Scientist: A glutamate stands out among the hydrophobic residues of one helix in AF_0307, an uncharacterized protein from Archaeoglobus fulgidus. That protein is our target, and the binder is a nanobody, with each chain numbered sequentially rather than by antibody convention.

The target is: GSAVDYILEKNFGDRFVKKEFKLWPYYENIKEVIKWIENESDAVAFSSHTARLFDSTLLERRGIKIIPIIFVRHPIIRIHSAYHYERKQVDIFRPGPVIARNTDFKGYVEIRLAIPRQEFNVSNFHVFRLADMLHGEKNMKPLEKALIALKRLPFIGLVEEFEKSMTKLEETVREYFPEFKASVIRTNVQFSPDMPLEERLKIIKNEVGKDFYKKLMEINEEDMVLWEKVVDMYKEGF

The starting nanobody is: QWQLVESGGGLVQAGGSLRLSCTASGFTFSSYAMGWYRQTAGNEREWVAFITSGGSTTYADSVKGRFTISRDNAKNTVYLQMNSLKPEDTAVYYCAKLSYRYGSKTWYDYWGQGTPVTVSS

Predicted structure:
Amino acid sequence: GSAVDYILEKNFGDRFVKKEFKLWPYYENIKEVIKWIENESDAVAFSSHTARLFDSTLLERRGIKIIPIIFVRHPIIRIHSAYHYERKQVDIFRPGPVIARNTDFKGYVEIRLAIPRQEFNVSNFHVFRLADMLHGEKNMKPLEKALIALKRLPFIGLVEEFEKSMTKLEETVREYFPEFKASVIRTNVQFSPDMPLEERLKIIKNEVGKDFYKKLMEINEEDMVLWEKVVDMYKEGF
Amino acid sequence: QWQLVESGGGLVQAGGSLRLSCTASGFTFSSYAMGWYRQTAGNEREWVAFITSGGSTTYADSVKGRFTISRDNAKNTVYLQMNSLKPEDTAVYYCAKLSYRYGSKTWYDYWGQGTPVTVSS
């Protein structure tokens, strides 16, 4: 998110770069991402909303170590926040902002589910993105791929435990960049602390109604499993 | 069980108009988002327009400003008004009901038999 981009920019300055890619097809996406990483020879930090995850051995054979910085968030909260973020965008070409500006939250979910290759925005988003690490494993279920990816990642963040996540990020990155600092707690000081998770979920449930909320939870069952695993990891002090 | 019956297709000259209708039965129509898709020979079905259960609409870029989707919940019917038709609009048009089933590639499985539209130059 933007807080992570801020941290990377502060630490790396002109050696921090951003780029976006076409999401489909998968192998063209990763081809372009790998080219970007290789061509930006002076850069050490890379940010993209549309770069898809791949097996890090693809670059390690070329002498490039990759530390993916990935966060998970309660899936219902993530979708609701994405809706409100996209409503604020003035983009007329990308379907997300157009849909969000022209619907309520329930309608946003309904339409994203109906458009090919957009359902992942509102259904098991984190599983979809993590499963890309094992994209070639065609006989493996998406959740299984995501859980394996979770075990292989050098870092996973939890938005609900942002301060602890920043501490973990510092530990991970300082192996390679000893002066790295992720201590920008409250970088958005005008932003009020979020209300407790359960209260936010209740508000969303009231907004969309019980029947639709149940459906929303059902289409995000795998993300709930993944999120709970990460919550448990943070409770155990991993 | 669920039925969607499309009608209103036909042959029309470029620049002309057609109004497609889709009558639904076997489910609570007002509770579901509805949509129109189209398919040309040898290609996958492509999204054309959607209308939410609450009446909000969205369109594919290729039809914006020319096509209008609407619904009449009392008649269990969704419409597609197609104006300023072009030869590239030639396709079989399908009405669809949004499915919420997880793990299925079938949220497009609830559509009718289609109504062909031919736009001659």

Colleague: Every structure and binding outcome here is computed, not measured.

Scientist: What happens with T58Y in CDR2, plus R101T and Y102R in CDR3?

Colleague: The starting nanobody has no reliable placement on the target, so the old contacts are unknown. This candidate is predicted to bind just as poorly, and its placement is also uncertain.

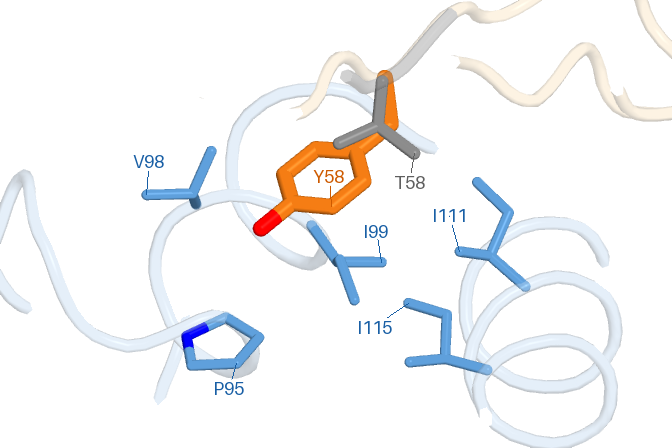
T58Y near target P95, V98, I99, I111 and I115, with the old side chain gray, the new orange and the target blue. Each close-up shows one of several predicted models, with close polar atoms joined by dashes; the text goes by what most predictions agree on, which may be fewer bonds.

Scientist: And T58Y with S31D in CDR1 and F50V in CDR2?

Colleague: Again the old residues have no known partners. Predicted binding stays equally poor, with no dependable contacts to interpret.

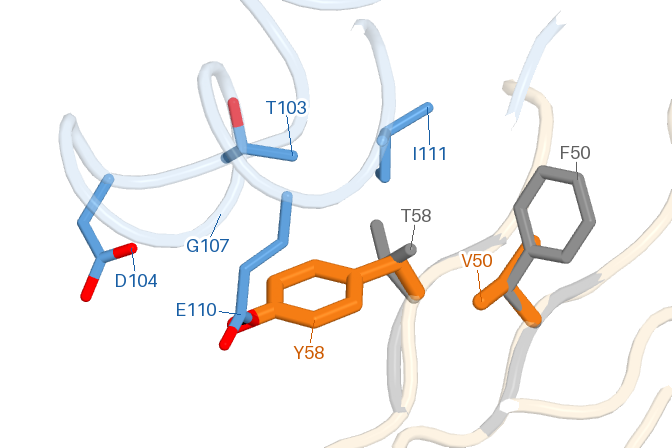
T58Y and F50V near target T103, D104, G107, E110 and I111, with the old binder overlaid on the new pose.

Scientist: What about T52S alone, in CDR2?

Colleague: That removes a methyl group from a threonine whose contacts are unknown. The candidate is predicted to bind no better, so the starting design stays.

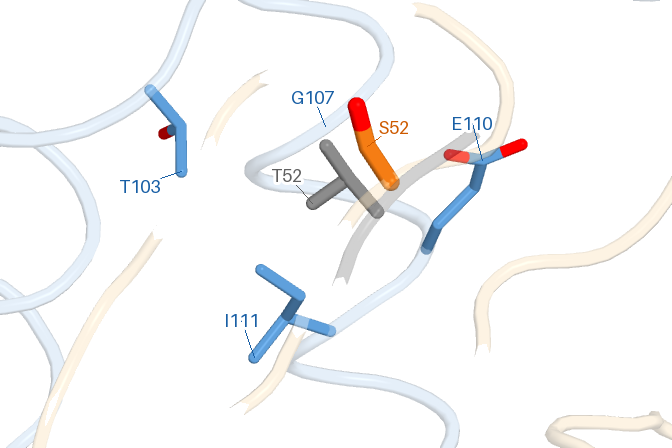
T52S near target T103, G107, E110 and I111.

Scientist: Suppose T52S, T58Y and R101T go in together?

Colleague: Compared with the unplaced starting design, this one is predicted to bind better. Its position remains too uncertain for contacts to explain why, and no single swap can take the credit. All three carry forward as the best design so far.

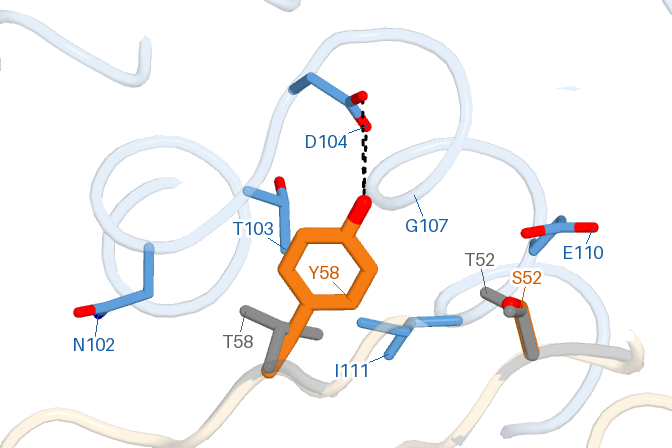
T58Y and T52S near target N102, T103, G107, E110 and I111, with the old binder overlaid on the new pose.

Scientist: And adding S31D, F50V and Y102R to that?

Colleague: None of the old residues has an identifiable partner. The candidate is predicted to bind far better, and now has a credible pose. Binder V50 rests against target I111 and A114, while D31 grazes target E110 and R102 just reaches target E119.

A compact valine may let the target helix approach more closely than phenylalanine does, but its effect isn't isolated. Each swap also appears in an earlier candidate with no gain, so the combination seems to matter. This becomes the best design so far.

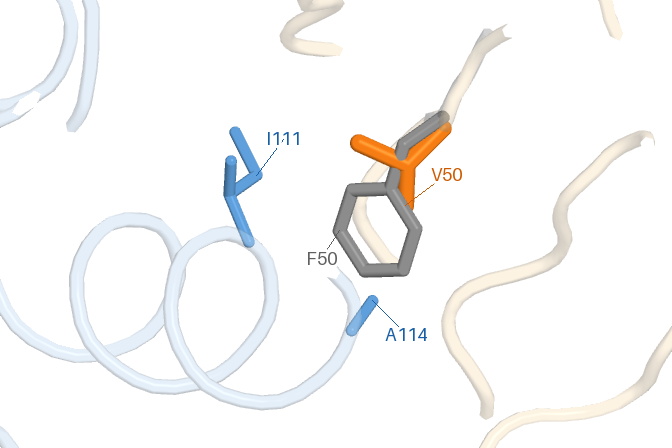
F50V near target I111 and A114, with the old binder overlaid on the new pose.

Scientist: What does L98F do in CDR3?

Colleague: Binder L98 lies against target E110 and L113. With phenylalanine, predicted binding is about the same. The ring keeps those partners and reaches target F212 and K215, but binder Y100 loses target I219. The gain and loss may cancel, and leucine stays.

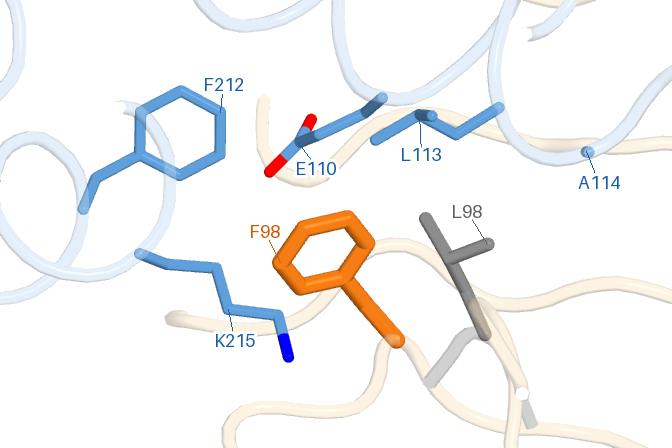
L98F near target E110, L113, A114, F212 and K215.

Scientist: How about Y58V, back in CDR2?

Colleague: Binder Y58 covers a hydrophobic patch formed by target P95, V98, I99, I111 and I115. The valine candidate is predicted to bind far worse. It reaches only I99 and I111 of that patch, and binder W107 also loses contact with target E119. Hydrophobic character alone seems insufficient here: the patch probably needs the reach and broad face of a ring. Tyrosine stays.

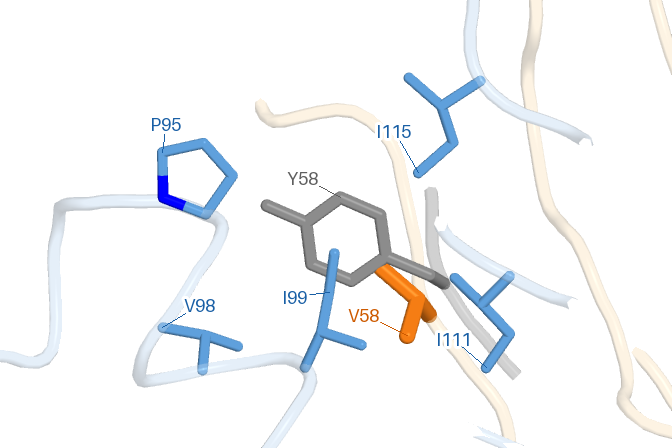
Y58V near target P95, V98, I99, I111 and I115.

Scientist: What if CDR3 takes R102P, G103S and S104G?

Colleague: Binder R102 only brushes target E119, and the other two have no lasting contact. The candidate is predicted to bind about equally well. None of the new residues holds on to the target, though binder Y32 gains a hydrogen bond to target K215. Proline and glycine alter backbone flexibility, so this stretch appears fairly tolerant. The swaps aren't kept.

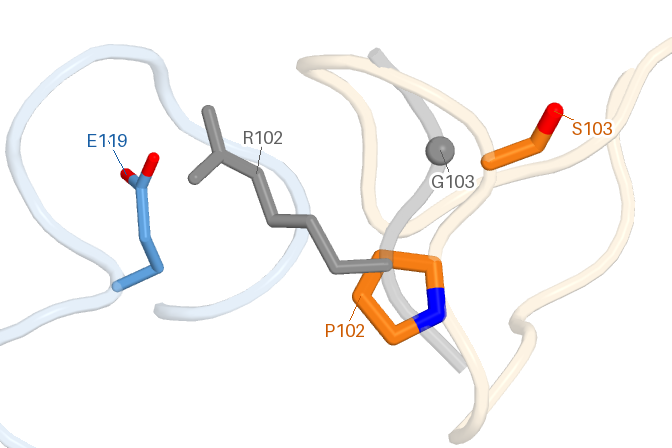
R102P and G103S near target E119.

Scientist: And the framework swaps A14P and D61E?

Colleague: Neither original residue steadily touches the target. Predicted binding hardly moves, probably because the replacements don't engage it either. Both are left out.

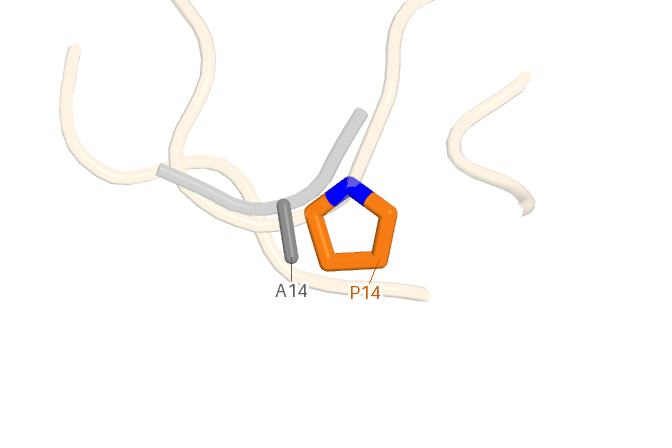
A14P, with no target residue close enough to draw.

Scientist: What comes of T106Y in CDR3?

Colleague: Binder T106 has no regular partner on the target. Tyrosine leaves predicted binding essentially unchanged. Despite its size, it finds no partner either, so threonine stays.

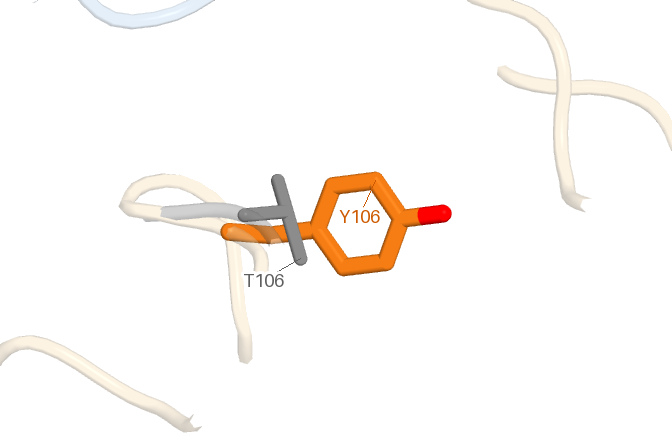
T106Y, with no target residue near enough to show.

Scientist: What about L98A?

Colleague: That removes the leucine lying against target E110 and L113. The candidate is predicted to bind slightly better, although alanine makes no stable target contact. The contacts don't explain this. A small side chain might let its neighbors settle, but bulky phenylalanine performs like leucine, so any crowding is probably mild. L98A joins the best design so far.

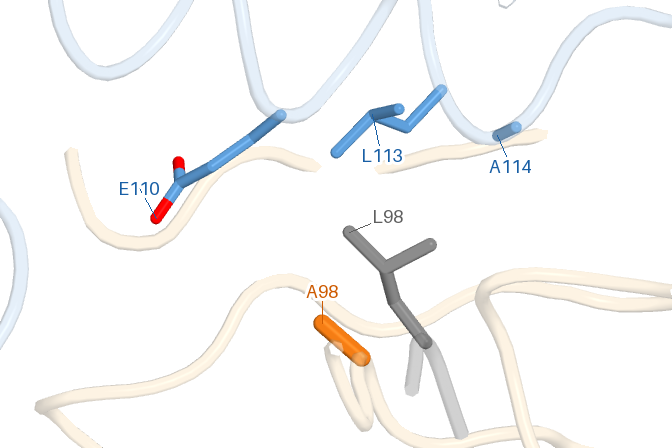
L98A near target E110, L113 and A114.

Scientist: And from there, A98V?

Colleague: The alanine stays clear of the target. With valine, the design is predicted to bind much the same. The new side chain meets target L113 and A114, but binder W47 loses target A114, and binder Y108 loses both its contact with target L113 and its hydrogen bond to the target E110 backbone. As with phenylalanine, contacts gained here seem to come at the neighbors' expense. Alanine stays.

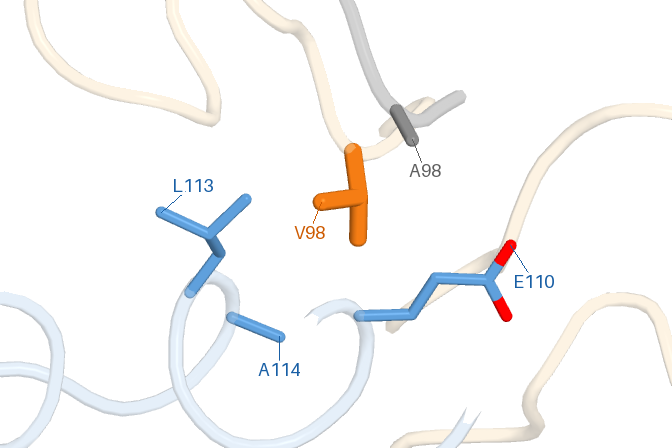
A98V near target E110, L113 and A114.

Scientist: How does T106Y fare with that alanine in place?

Colleague: Binder T106 still lacks a steady partner. Once more there is no real change in predicted binding, and the tyrosine doesn't engage the target. It isn't retained.

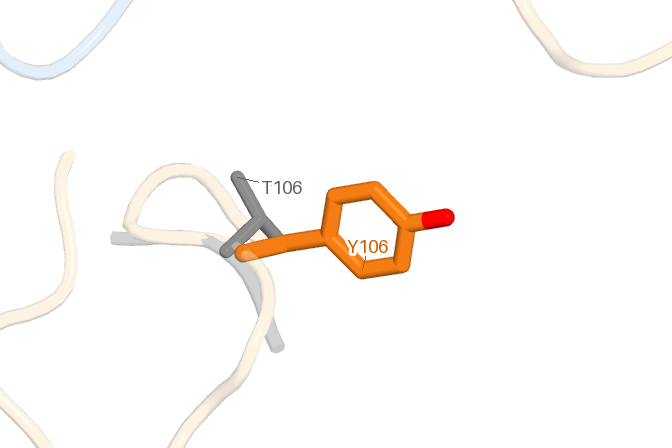
T106Y, with no target residue within drawing range.

Scientist: And W107H, next door in CDR3?

Colleague: Binder W107 sits against target L113, E119 and I219. The histidine version is predicted to bind about as well. Its smaller ring keeps L113 and I219 but loses E119. Meanwhile, binder Y32 meets target K215, and binder R102 settles against target E218 and forms a salt bridge with it. Those additions may compensate. Tryptophan stays.

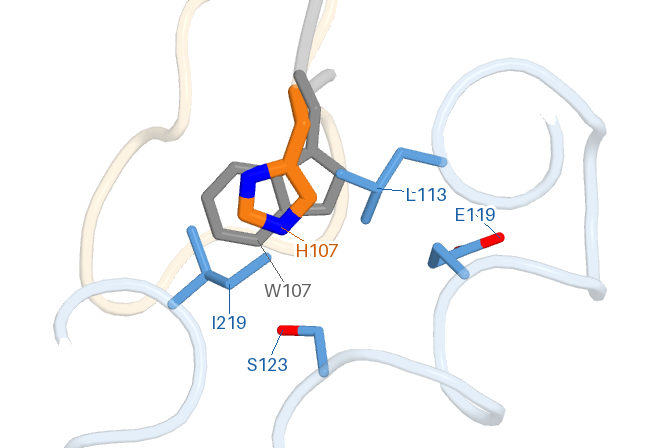
W107H near target L113, E119, S123 and I219.

Scientist: Which design is best overall?

Colleague: The one carrying S31D, F50V, T52S, T58Y, L98A, R101T and Y102R. It is predicted to bind far better than the start, with a confidently modelled interface.

Its sequence is: QWQLVESGGGLVQAGGSLRLSCTASGFTFSDYAMGWYRQTAGNEREWVAVISSGGSTYYADSVKGRFTISRDNAKNTVYLQMNSLKPEDTAVYYCAKASYTRGSKTWYDYWGQGTPVTVSS

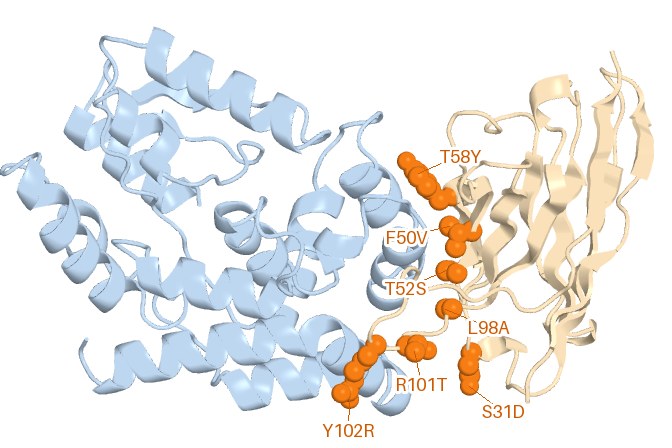
The final complex, with the target pale blue, the binder pale orange and side chains that differ from the start as orange spheres.

Scientist: So what does this target want from a binder?

Colleague: The predictions favor hydrophobic coverage of a mostly helical surface, edged with hydrogen bonds. In CDR2, the clearest preference is a broad aromatic at binder position 58, spanning the patch around target I99 and I111. Compact V50 and S52 sit against target I111, though their benefit appears only in combination with other swaps.

In CDR3, the rings of Y100, W107 and Y108 gather around target L113, with the first two extending to target I219. Framework W47 covers target A114, I115 and P116.

The helix's glutamate, target E110, lies against binder A33 and hydrogen-bonds with binder S53. Binder Y108, Y37 and S56 bond to the target backbone at E110, A114 and N102, respectively. Binder R102 forms a salt bridge with target E221, though that arginine looks replaceable.

The predictions lean slightly toward alanine at binder position 98, tolerate a smaller ring at 107 and give no reward for tyrosine at 106. They offer little reason to add contacts that displace existing ones, and they argue most strongly against shrinking binder Y58 to a short side chain like valine.